The target is a DarT domain-containing protein from Bacillota.

Target sequence: MDFLFDDYIKTKRVYHIVSLRDLDYILEKGIHYNDKVTYNTKYKGFHDYIDDFKTNNIPDWVERKKAIFASLNFEKNHYFHSHSAVLSIKINEDMCWVANENLANKIYEPFVLKGIYGFEFCNNFLNNKGKEILKEYWNSSLSFKENLILRKDLEKGYDAEVLIFHHIPKDDIEVLYICSDHEMMSLEEFKKFFS

Starting minibinder sequence: SDVEKEVEELIDKVPEVPEEDIPLLFALIYYIQASKDPEEKKKEAKLLMAIMKKNPDILKKSDKKKYEELMKFLEKELQ

Predicted structure:
Amino acid sequence: MDFLFDDYIKTKRVYHIVSLRDLDYILEKGIHYNDKVTYNTKYKGFHDYIDDFKTNNIPDWVERKKAIFASLNFEKNHYFHSHSAVLSIKINEDMCWVANENLANKIYEPFVLKGIYGFEFCNNFLNNKGKEILKEYWNSSLSFKENLILRKDLEKGYDAEVLIFHHIPKDDIEVLYICSDHEMMSLEEFKKFFS
Amino acid sequence: SDVEKEVEELIDKVPEVPEEDIPLLFALIYYIQASKDPEEKKKEAKLLMAIMKKNPDILKKSDKKKYEELMKFLEKELQ
Repeated sequence: MDFLFDDYIKTKRVYHIVSLRDLDYILEKGIHYNDKVTYNTKYKGFHDYIDDFKTNNIPDWVERKKAIFASLNFEKNHYFHSHSAVLSIKINEDMCWVANENLANKIYEPFVLKGIYGFEFCNNFLNNKGKEILKEYWNSSLSFKENLILRKDLEKGYDAEVLIFHHIPKDDIEVLYICSDHEMMSLEEFKKFFS
Repeated sequence: SDVEKEVEELIDKVPEVPEEDIPLLFALIYYIQASKDPEEKKKEAKLLMAIMKKNPDILKKSDKKKYEELMKFLEKELQ
């Protein structure tokens, strides 16, 4: 798989995507685990739902509802949303967990349609296939340090999200890119993302 | 009439819609059309109509053509 950034072993960085409207606050205060600046009730409910499926082997401190979310890397052709910033951050490897974001993403739309808006036709999926997906999500997850050895992030279909359970001070944050419609389509974007 | 009254009663029970969820609402046409039970289709159309009425600013925050298609679809299902 072709990745956008150099491997973590070389860089010691992971990547956090934020809305531009939060950027000034983040660069002044850092990022807190449980940071609520852009957090909304919908994402909290979704994280709580996935947390309910934790298996007994997952440590108690691993809770999606309390995590800062980052990506270990991106595919080379990853699309970044307009009006966002790509941050490179340093982490404490002892306080991080790795999971497959692709599996969580399969649950999001059915969860929102049923759980928030009341559309019951998603029940069959959520109660059957969805439960299997969430059990797989947790069973294929592991500590950040274990993943440095096992490298699940290199397996096909595994999009490694990093769950961070500590404050990230502003000195550990570097702004790599500012993403807008013009920059995503401009020569400048091409040079920044594919250098 | 009875359908209109039922929709009006639902409005207080449905949530406000944040902007990031608006595309999800437009995808509901396909889920509702795929339902094989006419009573379920009507129930789902009533719920979506109530959501649209609760959130009138969706018109300003979405593609006008897609909004008109959604409302036309719902009116047809609820005739």

All structures and effects on binding described here were computed, not measured.

## Candidate 1: E16V/E44V

Two binder glutamates became valines, E16 in the loop before helix 2 and E44 in helix 3. The starting design could not be placed reliably on the target, so neither had contacts that could be assigned.

The pair gave a predicted loss, and the starting design remained the parent sequence. The candidate's placement was also uncertain. Valine removes a charge and suits a helix less well than glutamate does, but no contacts explained the result, and the two substitutions could not be judged separately.

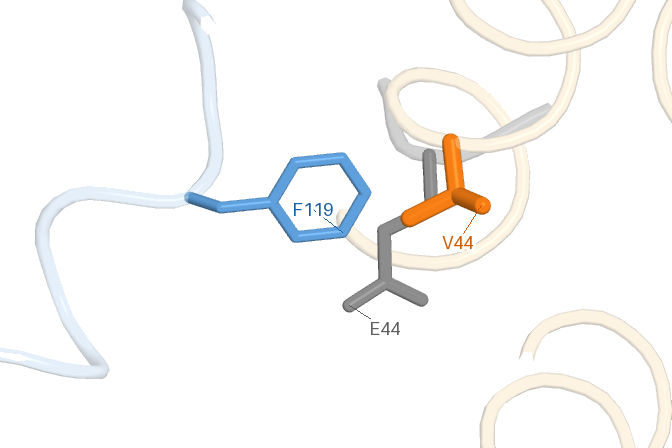
The binder's E44V substitution near target F119, with the old binder laid onto the new pose, the old side chain in gray, the new one in orange and the target in blue. The close-ups each come from a single predicted structure, whose polar contacts are dashed; only those that persist from model to model count as bonds in the text.

## Candidate 2: E16R

Binder loop residue E16, which had no assignable partner on the target, was changed to arginine, reversing its charge.

Predicted binding was essentially unchanged, and the substitution was not kept. The binder still lacked a well-defined position on the target. Since opposite charges fared alike, the sign of the charge here probably mattered little in this background.

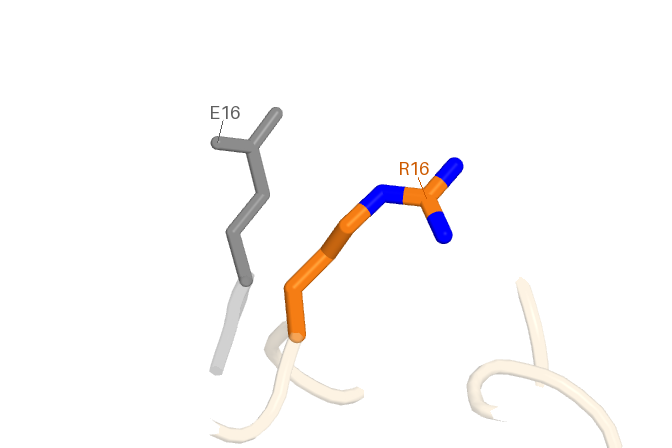
The binder's E16R substitution, with no target residue close enough to be drawn.

## Candidate 3: L47V

In binder helix 3, L47 was shortened to valine. With the parent sequence's docking unresolved, there was no telling what the leucine touched.

A predicted loss followed, so leucine stayed. The valine variant gave no trustworthy complex either. Valine has a shorter reach and a lower helix propensity than leucine, and either could have contributed, though there were no contacts to test this against.

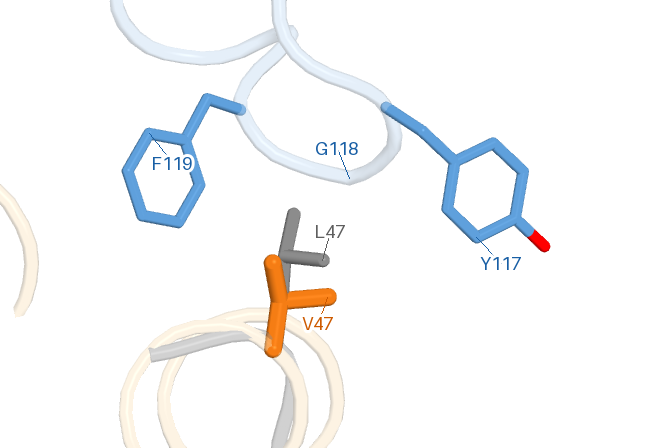
The binder's L47V substitution with target Y117, G118 and F119, the old binder laid onto the new pose.

## Candidate 4: L24A/E44K

This candidate trimmed L24 in binder helix 2 to alanine and reversed the charge of E44 in helix 3. Neither original residue had a known partner on the target.

The result was a predicted loss, and both substitutions were dropped. The binding mode remained undefined. Removing hydrophobic surface at position 24 may have hurt, as may losing the glutamate at position 44, but the paired change could not distinguish between them.

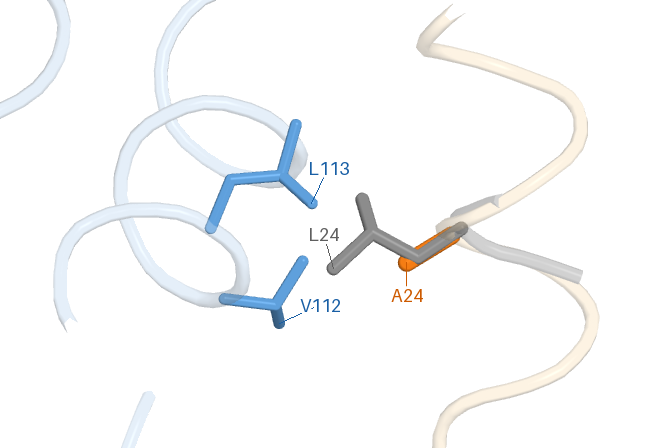
The binder's L24A substitution with target V112 and L113, the old binder laid onto the new pose.

## Candidate 5: A27R

A27, in the middle of binder helix 2, was replaced with arginine. Like the rest of the starting design, the alanine had no dependable target contacts.

This brought a predicted gain, and the candidate became the parent sequence. The binder now took up a defined position, with R27 forming a salt bridge to E109 on a target helix. Arginine supplies both reach and a positive charge, and pairing it with this glutamate plausibly helped fix the register of helix 2 against the target.

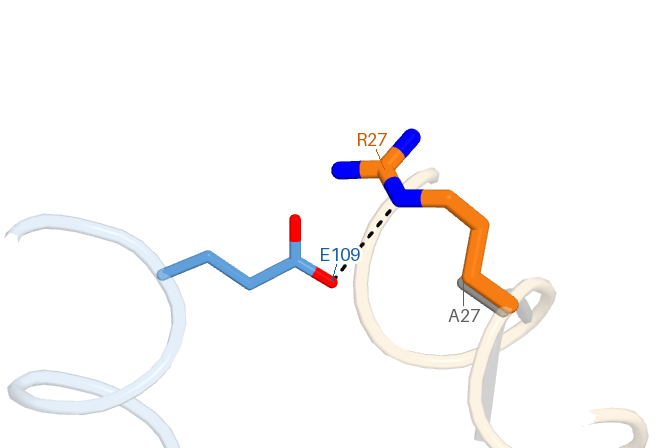
The binder's A27R substitution with target E109.

## Candidate 6: L24I/S35I

Isoleucine replaced both L24 in binder helix 2 and S35 in the loop just after that helix. The leucine had rested against target E109, V112 and L113, while the serine had made no consistent contact.

Together they produced a predicted gain, and both were carried forward. I24 kept the leucine's partners, and I35 reached the ring of target F121. Elsewhere, binder L25 met target Y117, and binder E44 formed hydrogen bonds to the backbone of target E120 and F121, while binder P15 lost touch with target I116. Extending the hydrophobic face to cover F121 is an attractive explanation, but the different branching at position 24 could also have reseated the helix. Neither substitution was tested alone.

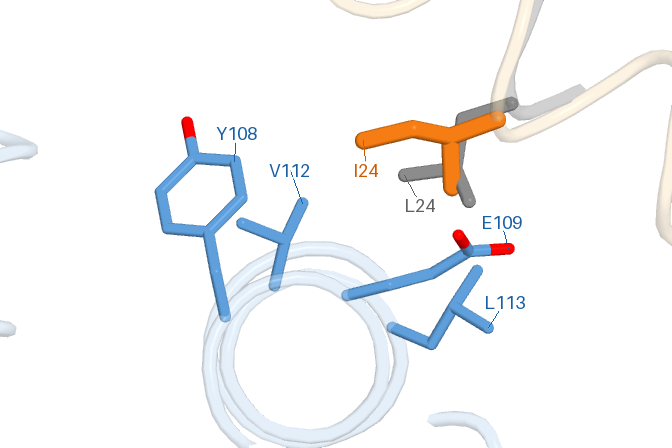
The binder's L24I substitution with target Y108, E109, V112 and L113.

## Candidate 7: V17A

Binder V17, a loop residue lying against target Y117, was reduced to alanine.

The prediction hardly moved, and the parent sequence kept its valine. A17 only grazed the tyrosine. The lost packing was apparently dispensable, perhaps because binder D21 and L25 also engaged that ring.

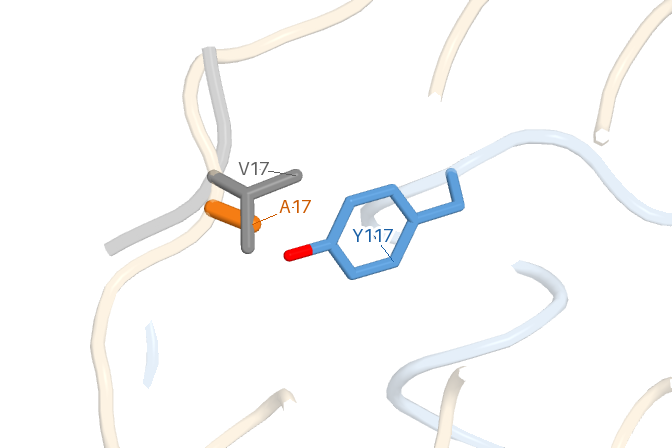
The binder's V17A substitution with target Y117.

## Candidate 8: V17Q/I51Y

Here binder loop residue V17 became glutamine, and I51 in helix 3 became tyrosine. Both had contacted target Y117, and I51 had also touched target F119.

The predicted loss was large, and the candidate was set aside. The binder could no longer be positioned with any certainty. A tyrosine at position 51 may have been too bulky to fit beside the target's aromatic rings, or glutamine may have brought a polar group into a nonpolar contact. The tolerance of alanine at position 17 did not settle the matter, since glutamine makes different demands.

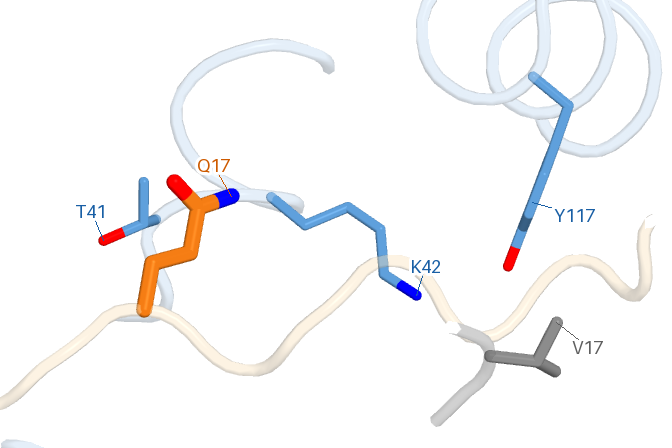
The binder's V17Q substitution with target T41, K42 and Y117, the variant laid onto the earlier design's pose.

## Candidate 9: K43L

K43 in binder helix 3, which formed a salt bridge with target E120, was exchanged for leucine.

Neither a gain nor a loss was predicted, and lysine was retained. L43 had no persistent contact with the target, so the salt bridge had disappeared at little apparent cost. Ion pairs at the rim of an interface often contribute little because water solvates both partners well, and that may have been true here.

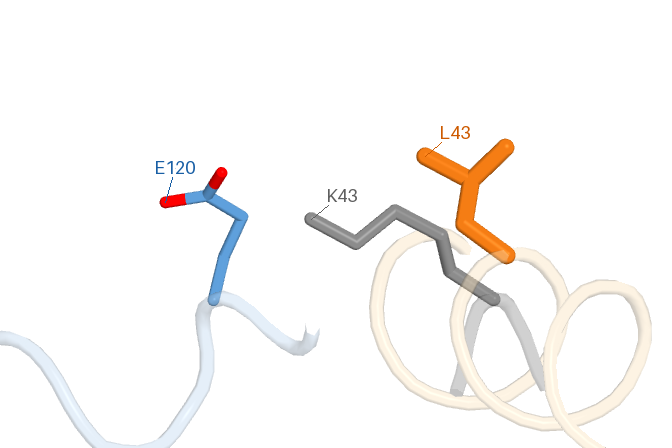
The binder's K43L substitution with target E120.

## Candidate 10: P15F

Phenylalanine took the place of P15, a binder loop residue that leaned on target Y117.

This candidate showed a predicted loss and went no further. Despite its size, F15 found no stable partner on the target, and binder V17 also came away from Y117. The likely reading is that accommodating a large ring rearranged the loop without supplying new packing in return.

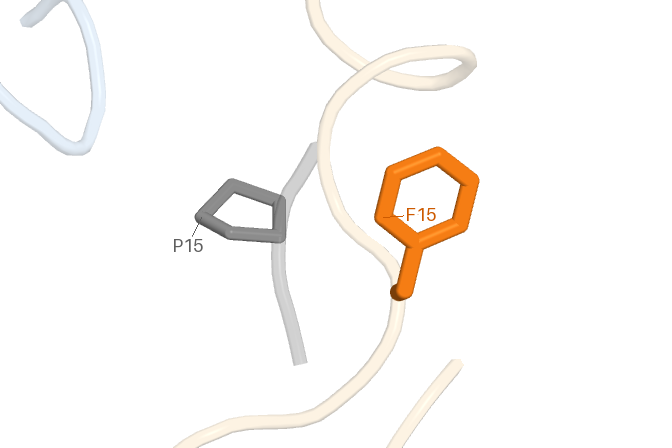
The binder's P15F substitution, the old binder laid onto the new pose, with no target residue close enough to be drawn.

## Candidate 11: Y31A

Y31 in binder helix 2 was cut back to alanine. The tyrosine had hydrogen-bonded to target E109 and made van der Waals contact with E109, L113 and F121.

The substitution was about neutral in the prediction, and the parent sequence stayed as it was. A31 retained only the contact with F121. The contacts did not explain why so much could be removed so cheaply, although the salt bridge from binder R27 may have made the hydrogen bond to E109 redundant.

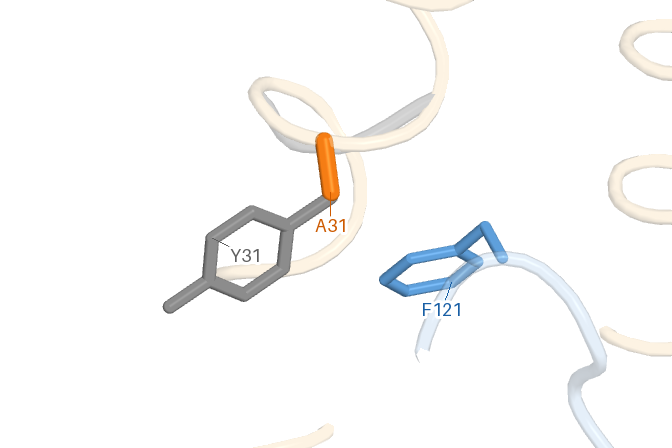
The binder's Y31A substitution with target F121, the old binder laid onto the new pose.

## Candidate 12: D21F

Near the start of binder helix 2, D21 was changed to phenylalanine. The aspartate had formed a salt bridge with target K42 and had both touched and hydrogen-bonded to target Y117.

A large predicted loss resulted, so aspartate stayed. F21 lay against target V112 and I116 instead. The salt bridge from binder E20 to K42 also vanished, as did the contact between binder V17 and Y117. Farther away, binder E44 gained packing against target E120 but lost its hydrogen bond to the F121 backbone. The aspartate probably organized this end of the interface through polar interactions that extra hydrophobic contact could not replace.

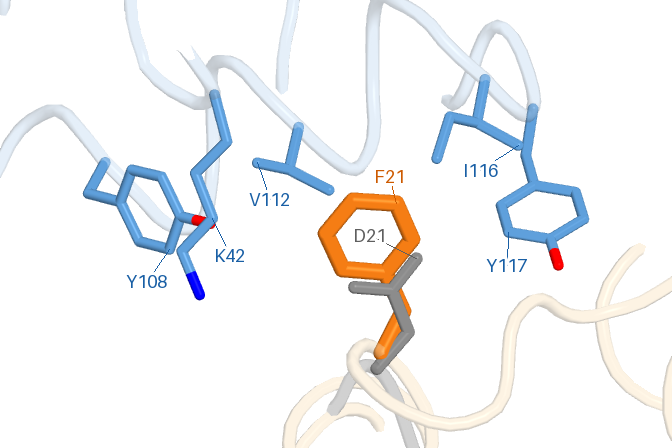
The binder's D21F substitution with target K42, Y108, V112, I116 and Y117.

## Candidate 13: P15A/L28A

Alanine replaced both P15 in the binder loop and L28 in helix 2. The proline had touched target Y117, and the leucine had sat among target L113, F119 and F121.

The outcome was a predicted gain, making this the new parent sequence. A15 made no lasting target contact, and A28 touched only F121. Their neighbours picked up packing, with binder V14 against target Y117, binder R27 against target E109 and binder Y31 against target C122. Binder E44 lost its hydrogen bond to the F121 backbone. A smaller residue at position 28 may have let helix 2 settle more snugly, although this candidate alone could not separate that from a change in the loop.

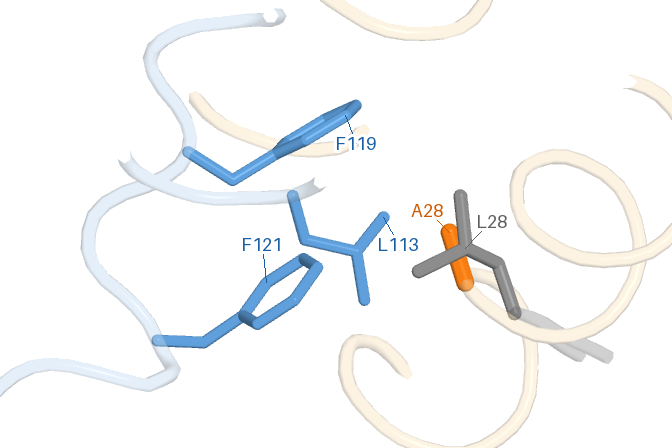
The binder's L28A substitution with target L113, F119 and F121.

## Candidate 14: V14L/D21F

Binder loop residue V14, now in contact with target Y117, became leucine, and D21 in helix 2 became phenylalanine. The aspartate had still been paired with target K42 and hydrogen-bonded to Y117, against which it also lay.

The combination led to a predicted loss and was not adopted. L14 only brushed Y117. F21 contacted target K42, Y108, V112 and I116, and its backbone hydrogen-bonded to Y117. Binder L25 and A28 reached target F119, with A28 leaving F121, and binder E44 regained its hydrogen bond to the F121 backbone.

As in candidate 12, the new packing apparently failed to make up for the missing carboxylate. The smaller penalty this time could not be credited to V14L, because the parent sequence had also changed.

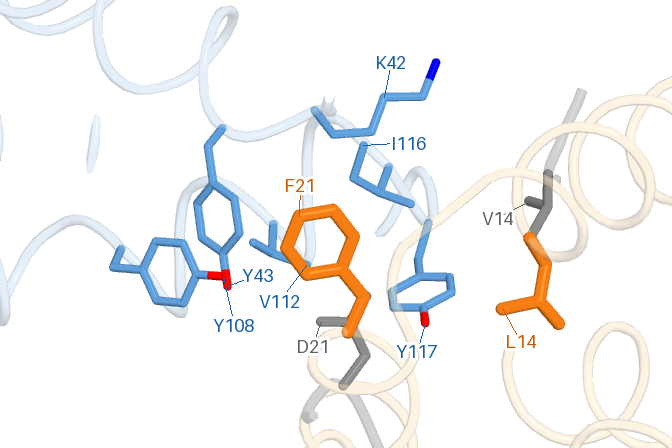
The binder's V14L/D21F substitutions with target K42, Y43, Y108, V112, I116 and Y117.

## Candidate 15: A15P

Binder A15, which had no regular contact with the target, was returned to proline, leaving A28 in place.

Predicted binding stayed about level, and the parent sequence kept alanine. P15 again met target Y117, while binder V14, R27 and A28 lost their packing against target Y117, E109 and F121, respectively. Because proline and alanine were nearly interchangeable here, L28A was probably the main source of the predicted gain in candidate 13. Position 15 seemed to accept compact residues more readily than phenylalanine.

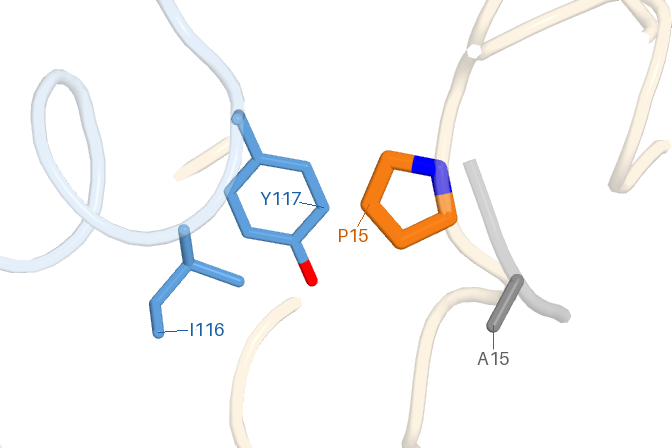
The binder's A15P substitution with target I116 and Y117, the old binder laid onto the new pose.

## Candidate 16: L48K

L48 in binder helix 3, which lay against target F119, was replaced with lysine.

The substitution caused a large predicted loss, and leucine was retained. No reliable arrangement of the complex remained, so the lysine's contacts could not be read. Burying a charged amine in this hydrophobic patch would be costly and may have disrupted the interface, the binder's own helix packing, or both.

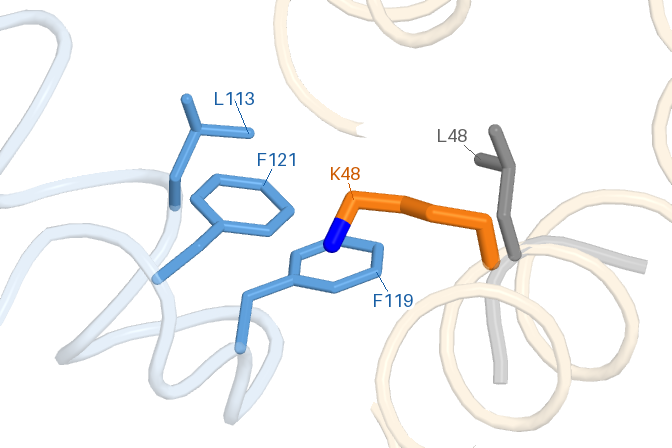
The binder's L48K substitution with target L113, F119 and F121, the variant laid onto the earlier design's pose.

## What the predictions favor

The best design overall was candidate 13, which carried P15A/L24I/A27R/L28A/S35I relative to the start. It showed a large predicted gain over the starting design and had a confidently modelled interface.

Final sequence: SDVEKEVEELIDKVAEVPEEDIPILFRAIYYIQAIKDPEEKKKEAKLLMAIMKKNPDILKKSDKKKYEELMKFLEKELQ

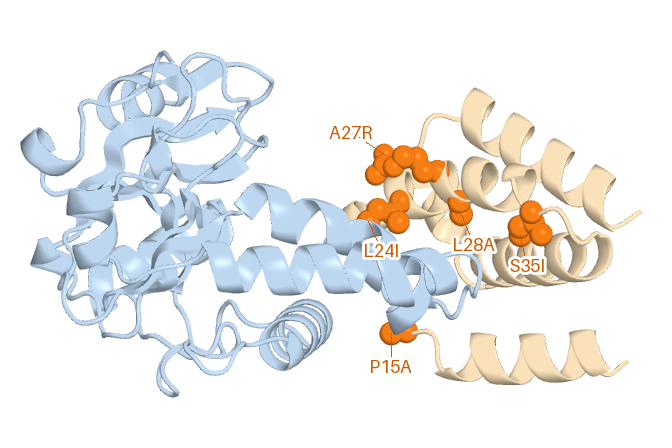
The whole final complex, with the target in pale blue, the binder in pale orange and the side chains that differ from the start as orange spheres.

The predictions favor a hydrophobic face, built from binder helices 2 and 3, that covers target V112, L113, Y117, F119 and F121 and is held in register by charged residues. The best-supported of these are an arginine at binder position 27 for target E109 and an aspartate at position 21 for target K42 and Y117. Binder E20 also paired with K42, and binder E44 hydrogen-bonded to the target E120 backbone, though neither contribution was isolated.

The nonpolar face is best served by aliphatic side chains that fit closely. In the final model, binder I24 lay along the target helix from Y108 to L113, while binder V14, V17, L25 and I51 surrounded target Y117. Binder L47, L48 and I51 covered target F119, and binder A28, Y31, I32 and I35 met target F121. Alanine appears preferable to leucine at position 28. By contrast, V17 and Y31 could each be reduced to alanine, and the K43 salt bridge removed, with little predicted effect.

The predictions argue against phenylalanine at binder positions 15 and 21, lysine at position 48 and, on evidence from the starting design only, valine at position 47. They also disfavor combining glutamine at position 17 with tyrosine at position 51.